Student: What is the target?

Tutor: A putative DUF955 family protein from Corynebacterium, possibly just one domain of it. The site consists mainly of strands and loops, with aromatic and other hydrophobic side chains among charged ones.

Student: The target sequence is: MAEMIYQRARREAKEIRRGFEVGRSGTADLEKIALELGAEVYFANLEKNLAGFIIREPSDAFANIFINSNDTLTRQRFTLAHEIGHLVDRRVVYDDDPEYSFMDYRDQRSDRQERDGLHEFFADEFACELLMPALPFLTAYFEDGKYAVANKFGVSLSAVEKRFRRLQVHEPEELAGV

The starting design, a 65-residue helical minibinder, is: SEEELIKRLRSLHSEFTKKYAKADPDERKDLIREFVRKIKEEKKGNNTKPDLIFEIILQRFFRNQ

In silico complex, binder last:
């Protein structure tokens, strides 16, 4: 059976968590992960609509991630996790092809017609699993409620609500056959 | 010099910010590519410095924006 995109994203995020600590706040642990995976991270005052981006050009030794320092820390944290998701999603290709280039960016004015939807879906699922592992997330959600979950995992309320909806549609592997 | 590098980086950053604000979706990707390319050209312009030292300067520049 072919692996679905959400399954691959969650598997990759779990692999990262086996090798790296992911703290409950800030960006330091995520910065370390990005560097180990071959990306350099910059926090910069970007135009207000641009949350961040990742770009790799041919012959780059490192991909370049930029995160908007004007955003809240929780949003910067999620954006960085999301950009790491793009890095992971494309790394299989560019590890074998130094001329492979890619770019993904987050802009709040995103056009619904402009859909690298599969890459964005992967990156969001990856970021959610990386920051909010399914079982601890669901346990806290049902026991303590969505505000407590947002604080516990260092994410926005909207990220919590999105994660919960996606876990209802795409059941976590940990709960399969229960 | 480091001072001249920072001056050029500030100019690149300002130009990118102003142009990106007005850009449509097709222009956004091109602006991002050009911004990063120009930063990399500054790296090559410091050809006698180790990449690590340049990277430290660059990280400090962006953190101070």
């Amino acid at each position: 059976m072919a692996e679905m995109i959400y399954q691959r994203a969650r598997r990759e995020a779990k692999e990262i968590r086996r090798g790296f600590e992911v703290g409950r706040s800030g960006t330091a642990d995520l910065e370390k992960i990005a560097l180990e995976l071959g990306a350099e991270v910059y926090f910069a005052n970007l135009e207000k609509n641009l949350a961040g981006f990742i770009i790799r050009e041919p012959s780059d030794a490192f991909a370049n991630i930029f995160i908007n320092s004007n955003d809240t820390l929780t949003r910067q944290r999620f954006t960085l996790a999301h950009e790491i998701g793009h890095l992971v999603d494309r790394r299989v290709v560019y590890d074998d092809d130094p001329e492979y280039s890619f770019m993904d960016y987050r802009d709040q004015r995103s056009d619904r017609q402009e859909r690298d939807g599969l890459h964005e879906f992967f990156a969001d699922e990856f970021a959610c699993e990386l920051l909010m592992p399914a079982l601890p997330f669901l346990t806290a959600y049902f026991e303590d409620g969505k505000y407590a979950v947002a604080n516990k995992f260092g994410v926005s309320l909207s990220a919590v609500e999105k994660r919960f909806r996606r876990l209802q549609v795409h059941e976590p592997e940990e709960l399969a056959g229960v | 010099s480091e001072e001249e590098l920072i001056k050029r980086l500030r100019s690149l950053h300002s130009e990118f910010t102003k142009k990106y604000a007005k850009a449509d979706p097709d222009e956004r990707k091109d602006l991002i590519r050009e911004f990063v390319r120009k930063i990399k050209e500054e790296k090559k312009g410091n050809n006698t410095k180790p990449d690590l030292i340049f990277e430290i300067i660059l990280q400090r520049f962006f953190r101070n924006q």

What evidence do we have?

Tutor: Every structure and outcome here is computed, and none is measured. Each mutant is compared with the best design so far.

Student: The first substitution is Gln59 to Ser, in the binder's third helix. The glutamine hydrogen-bonds to the backbone of target Val41 and rests against target Tyr42.

Tutor: It is predicted to be highly damaging, and no reliable binding pose emerges. Serine is probably too short to reach that strand.

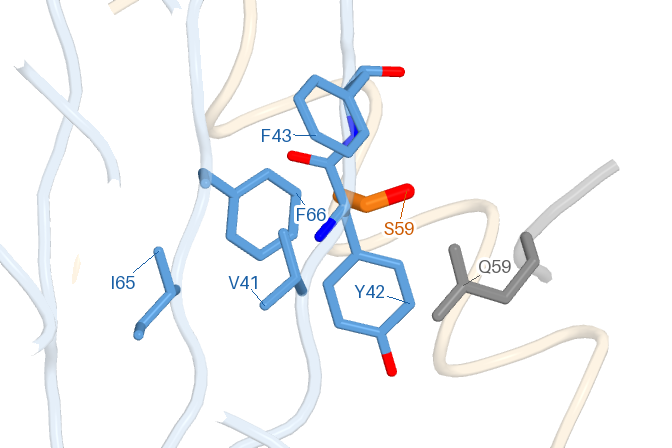
Gln59 to Ser, overlaid on the earlier pose near target Val41 and Tyr42, with the old side chain gray, the new one orange and target residues blue. Here and below, any dashes link polar atoms that lie close in one sampled model; some don't hold up in repeat predictions, and the text doesn't count them.

Student: What about Glu55 to Asp, in the same helix? The glutamate packs against and hydrogen-bonds to target Tyr42, close to the like charge of target Glu40.

Tutor: It is predicted to be neutral, and Glu55 stays. Aspartate remains near Glu40 but loses the Tyr42 contacts, which suggests they are dispensable here.

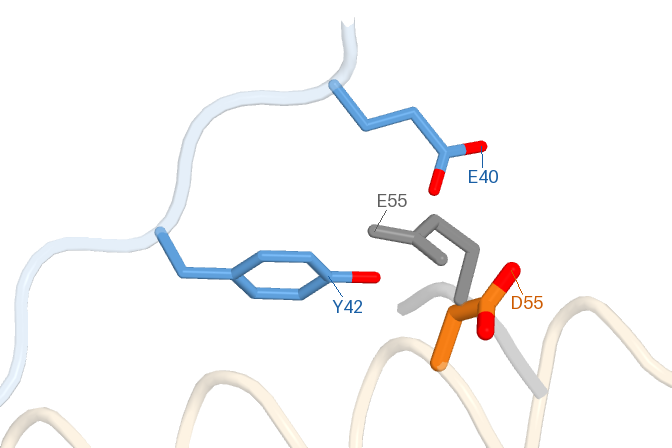
Glu55 to Asp, with target Glu40 and Tyr42.

Student: And Ala21 to Trp, in the first helix? The alanine touches target Glu47, and its backbone hydrogen-bonds to target Arg109.

Tutor: This mutant is far inferior by the score, with no dependable placement on the target. There may be no room for a large ring between those loops.

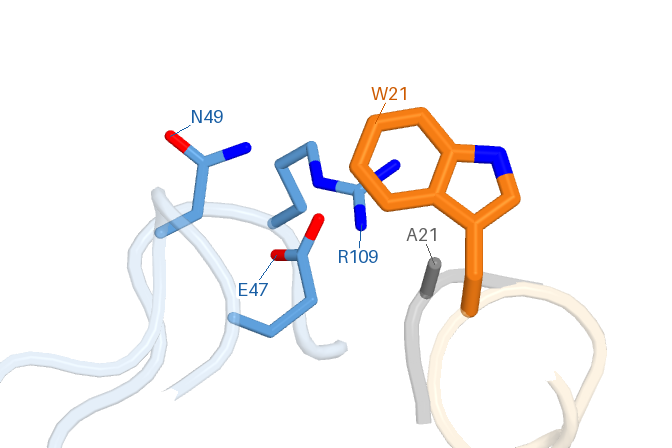
Ala21 to Trp, with target Glu47, Asn49 and Arg109.

Student: Ile32, in the second helix, nestles against target Phe53, Met103 and Tyr105. What does Ile32 to Thr do?

Tutor: It is predicted to be strongly deleterious, leaving the pose uncertain. Threonine keeps the branching but is smaller and carries a hydroxyl, likely a poor match for this hydrophobic patch.

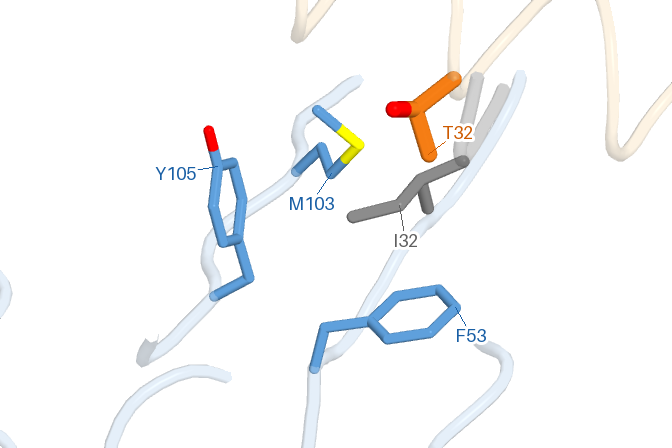
Ile32 to Thr, with target Phe53, Met103 and Tyr105.

Student: How about Arg28 to Lys, in that helix too? The arginine lies against target Tyr105 and forms a salt bridge with target Asp107, near target Arg109.

Tutor: The mutant is much inferior by the score. Lysine keeps both the packing and the salt bridge, so local contacts do not explain it. Elsewhere, binder Lys29 loses its salt bridge to target Asp116, and binder Glu55 and Gln59 lose contacts with target Tyr42.

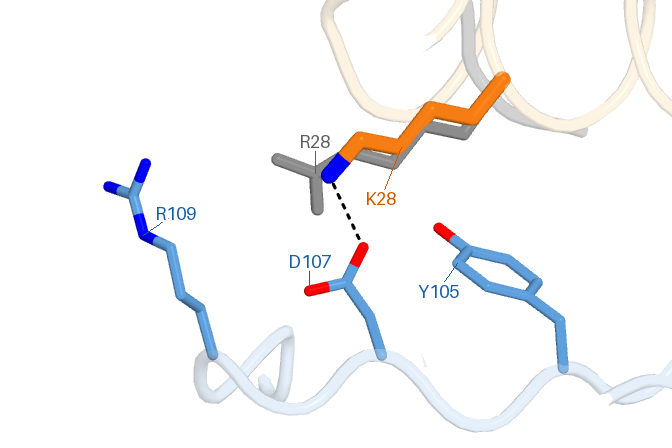
Arg28 to Lys, with target Tyr105, Asp107 and Arg109.

Student: Back in the first helix, Phe16 leans on target Leu50. What happens with Phe16 to Leu?

Tutor: It is predicted to be very damaging, and no convincing pose is found. Leucine is hydrophobic too, so the ring's size or shape probably matters.

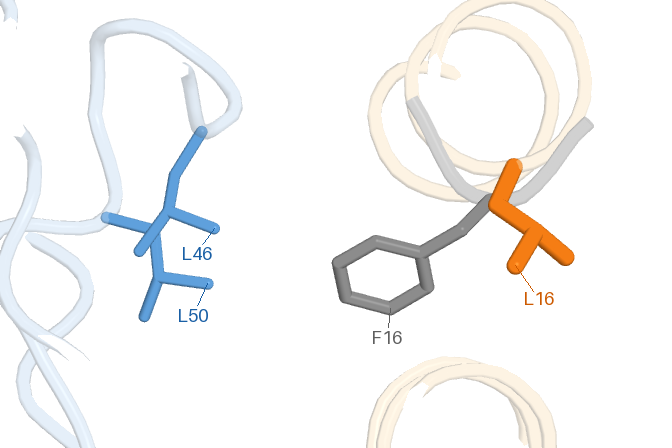
Phe16 to Leu, with target Leu46 and Leu50.

Student: And Tyr20 to Gln, one turn along? The tyrosine contacts target Glu47, Leu50 and Asp107, hydrogen-bonding to the aspartate.

Tutor: That is predicted to be strongly deleterious, with the binder's position unresolved. Glutamine can form hydrogen bonds, but presumably cannot replace a broad ring spanning these residues.

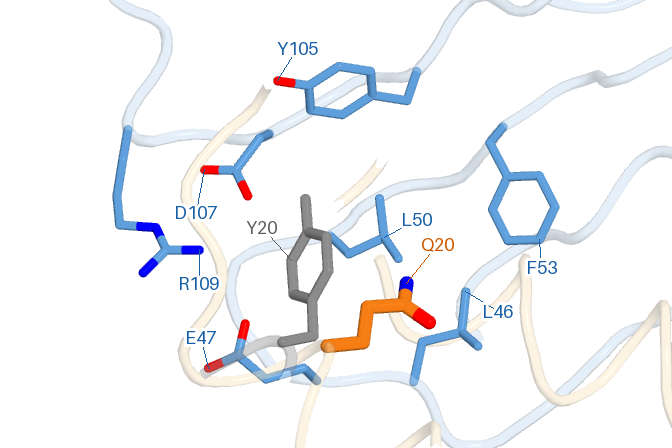
Tyr20 to Gln, overlaid on the earlier pose near target Glu47, Leu50 and Asp107.

Student: Take binder Glu55 again, touching target Tyr42 beside target Glu40. How does Glu55 to Leu fare?

Tutor: It is far inferior by the score. Leucine still meets Tyr42 and removes the like charge, but binder Gln59 no longer packs against Tyr42, and binder Phe62 loses target Phe66. Since aspartate is tolerated without the hydrogen bond, polarity may be what counts.

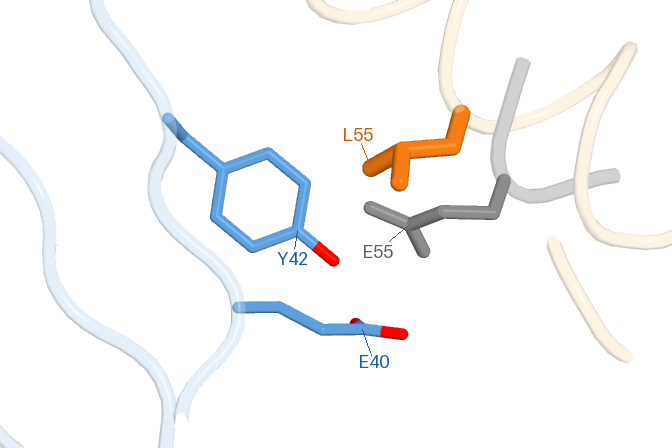
Glu55 to Leu, with target Glu40 and Tyr42.

Student: What about Ile32 to Asn, where the isoleucine meets target Phe53, Met103 and Tyr105?

Tutor: It is predicted to be severely damaging and yields no trustworthy pose. As with threonine, placing a polar group against that patch is the likely cost.

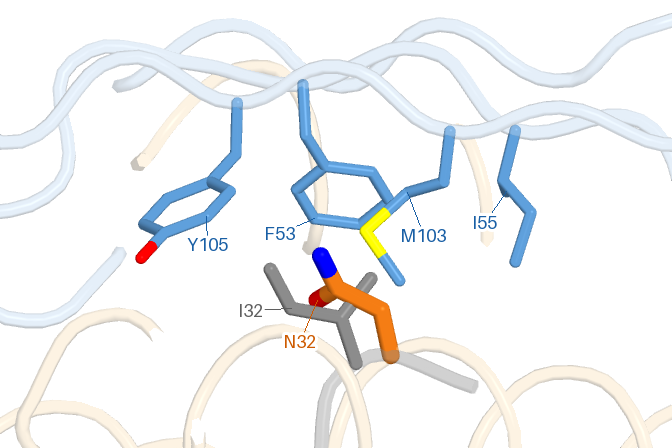
Ile32 to Asn, overlaid on the earlier pose near target Phe53, Met103 and Tyr105.

Student: Arg63, in the third helix, only grazes target Glu31 and Phe43. What does Arg63 to Gln do?

Tutor: It is predicted to be deleterious. Glutamine just brushes target Ser69, while binder Leu58 loses its packing and binder Glu55 its hydrogen bond with target Tyr42. The helix may sit differently, though such faint contacts explain little.

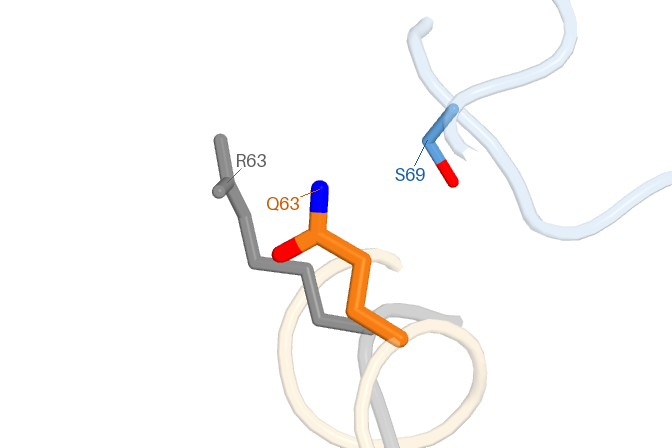
Arg63 to Gln near target Ser69, with the old binder overlaid on the new pose.

Student: And Glu55 to Val, replacing the acid that touches target Tyr42 near target Glu40?

Tutor: This mutant is greatly inferior by the score, without a reliable pose. Like leucine, valine puts a nonpolar group where an acid seems preferred, and its branching also suits helices poorly.

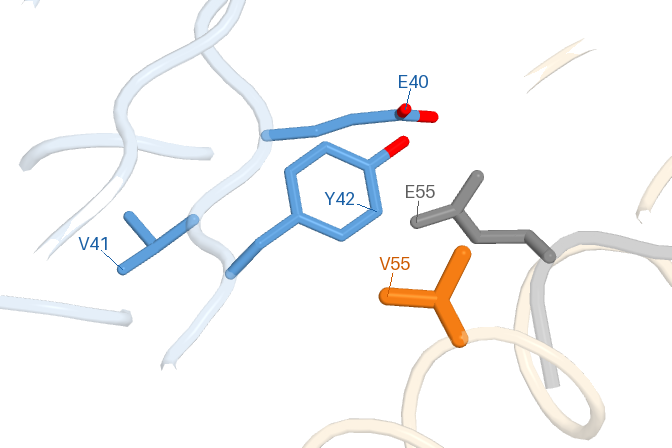
Glu55 to Val, with target Glu40, Val41 and Tyr42.

Student: Thr17, in the first helix, rests against target Glu47. What about Thr17 to Asn?

Tutor: It is predicted to be beneficial, and becomes the best design so far. Asparagine hydrogen-bonds to the backbone of target Asn45 and Glu47 and packs against Leu46 and Glu47. An amide can both donate and accept hydrogen bonds, which plausibly suits this loop. That seems to outweigh losing the links from binder Ala21 to target Arg109 and binder Lys29 to target Asp116.

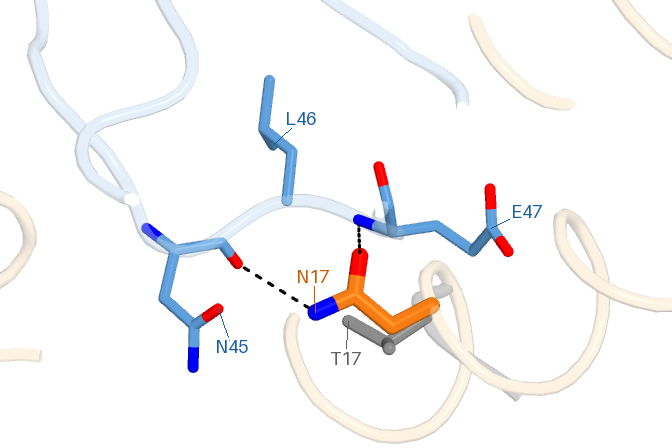
Thr17 to Asn, with target Asn45, Leu46 and Glu47.

Student: With Asn17 carried forward, what does Phe62 to Leu do? This third-helix ring contacts target Tyr42, Ala44 and Phe66.

Tutor: The mutant is inferior by the score. Leucine keeps Ala44 and gains a backbone hydrogen bond with target Asn45, but loses both aromatic partners. Binder Phe35 also leaves target Phe53. Salt bridges gained elsewhere apparently cannot make up for the ring packing.

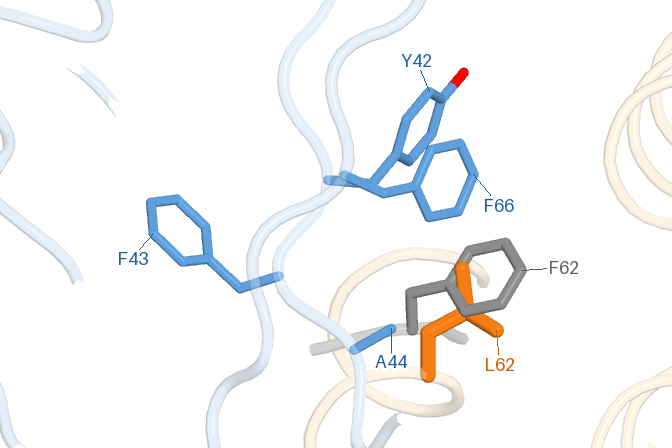
Phe62 to Leu, with target Tyr42, Ala44 and Phe66.

Student: And Pro25 to Glu, early in the second helix? The proline makes only glancing contact with target Tyr105 and Glu114.

Tutor: It is predicted to be tolerated, with no clear gain, so Pro25 stays. Glutamate hydrogen-bonds to target Gln113 but approaches the negative charge of target Asp111, and the two effects may cancel.

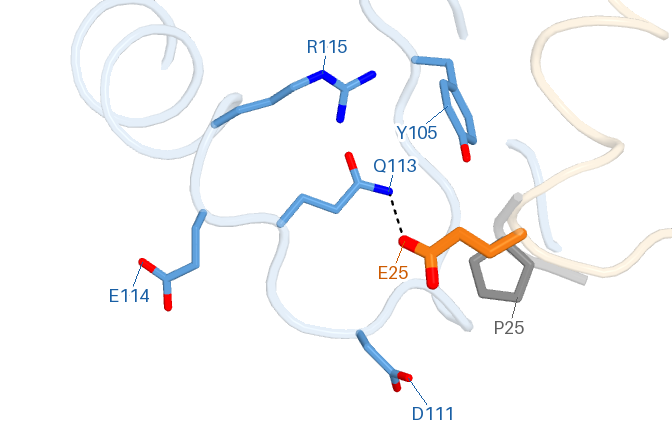
Pro25 to Glu, with target Asp111, Gln113 and Glu114.

Student: What about Gln59 to Trp, where the glutamine touches target Tyr42 and bonds to the backbone of target Val41?

Tutor: It is predicted to be deleterious. Tryptophan packs against Tyr42 but lacks the hydrogen bond. Together with serine, this suggests the position needs both reach and a well-placed polar tip.

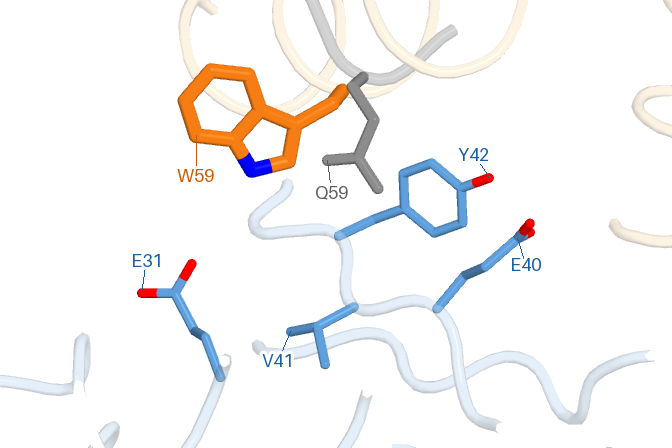
Gln59 to Trp, with target Val41 and Tyr42.

Student: How does Phe62 to Ile fare, replacing the ring against target Tyr42, Ala44 and Phe66?

Tutor: It is inferior by the score. Isoleucine touches target Phe43 instead of those residues, and binder His13 loses its hold on target Asn45. Neither aliphatic replacement seems to fill the ring's place.

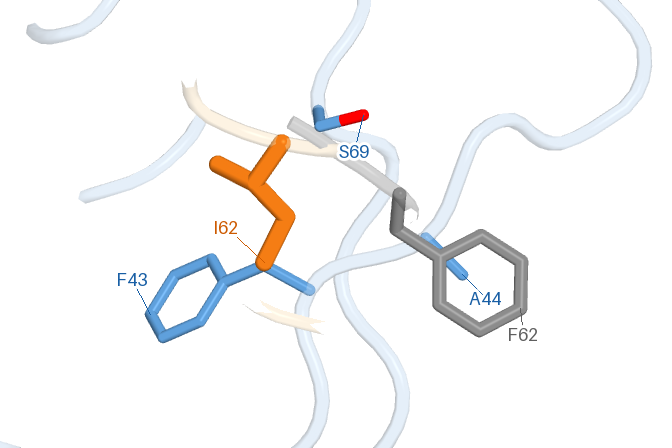
Phe62 to Ile near target Phe43, Ala44 and Ser69, with the old binder overlaid on the new pose.

Student: Phe16 still rests on target Leu50. What does Phe16 to Leu do with Asn17 beside it?

Tutor: It is again predicted to be highly damaging. Leucine makes no lasting target contact, the pose shifts, and binder Arg33 loses target Ile55. The ring probably helps seat the whole binder.

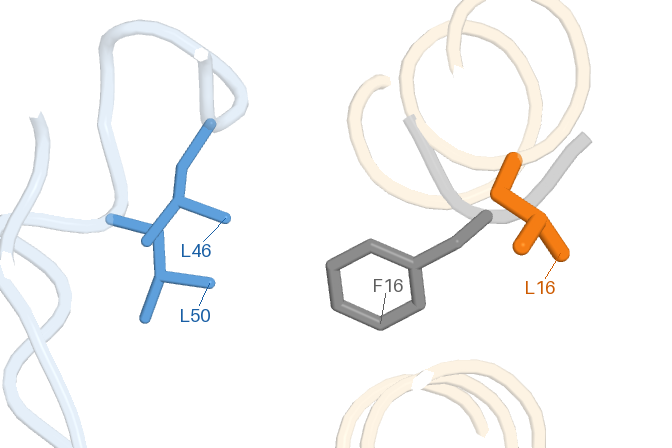
Phe16 to Leu in the Asn17 design, with target Leu46 and Leu50.

Student: And Lys38 to Gly, in the second helix? The lysine has no persistent contact with the target.

Tutor: It is predicted to be advantageous and is kept. Glycine makes no steady contact either, but binder Arg37 gains a salt bridge with target Glu57, and binder Ala21 regains its hydrogen bond to target Arg109. A small adjustment of the helix might be responsible, although glycine usually destabilizes helices and the cause remains unclear.

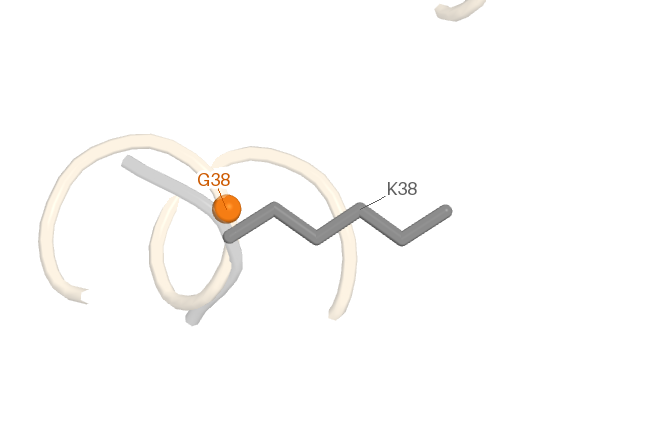
Lys38 to Gly, with no target residue close enough to be drawn.

Student: Which design is best overall?

Tutor: The one combining Thr17 to Asn and Lys38 to Gly. It is far superior to the start by the score, and its interface is predicted with confidence.

Its sequence is: SEEELIKRLRSLHSEFNKKYAKADPDERKDLIREFVRGIKEEKKGNNTKPDLIFEIILQRFFRNQ

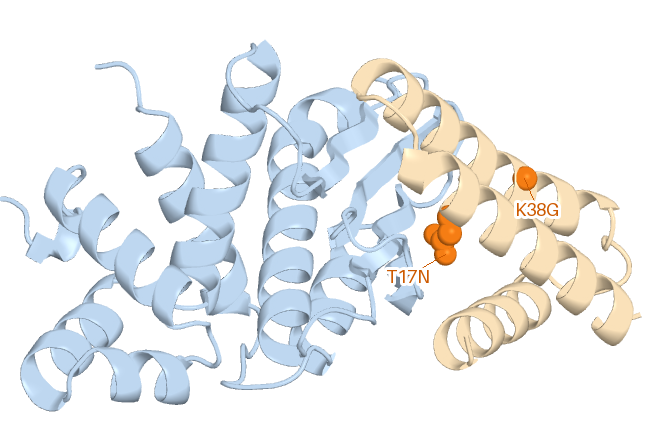
The final complex, with the target pale blue, the binder pale orange and the changed positions as orange spheres.

Student: So what does this target want from a binder?

Tutor: The predictions favor a hydrophobic center, with binder Ile32 against target Phe53, Met103 and Tyr105, flanked by binder Phe35 and Val36, which are untested. They favor aromatic rings at binder positions 16 and 20 against target Leu50, and at 62 against target Tyr42 and Phe66.

Around that center, they favor amides that reach the target's backbone: binder Asn17 at the Asn45 to Glu47 loop and binder Gln59 at Val41. They also prefer a small residue at binder position 21, arginine at 28 and 63, an acid at 55 and, for unclear reasons, glycine over lysine at 38.

They argue against polar residues at binder position 32, nonpolar ones at 55, a bulky ring at 21, and giving up the aromatic rings, even for another hydrophobic side chain.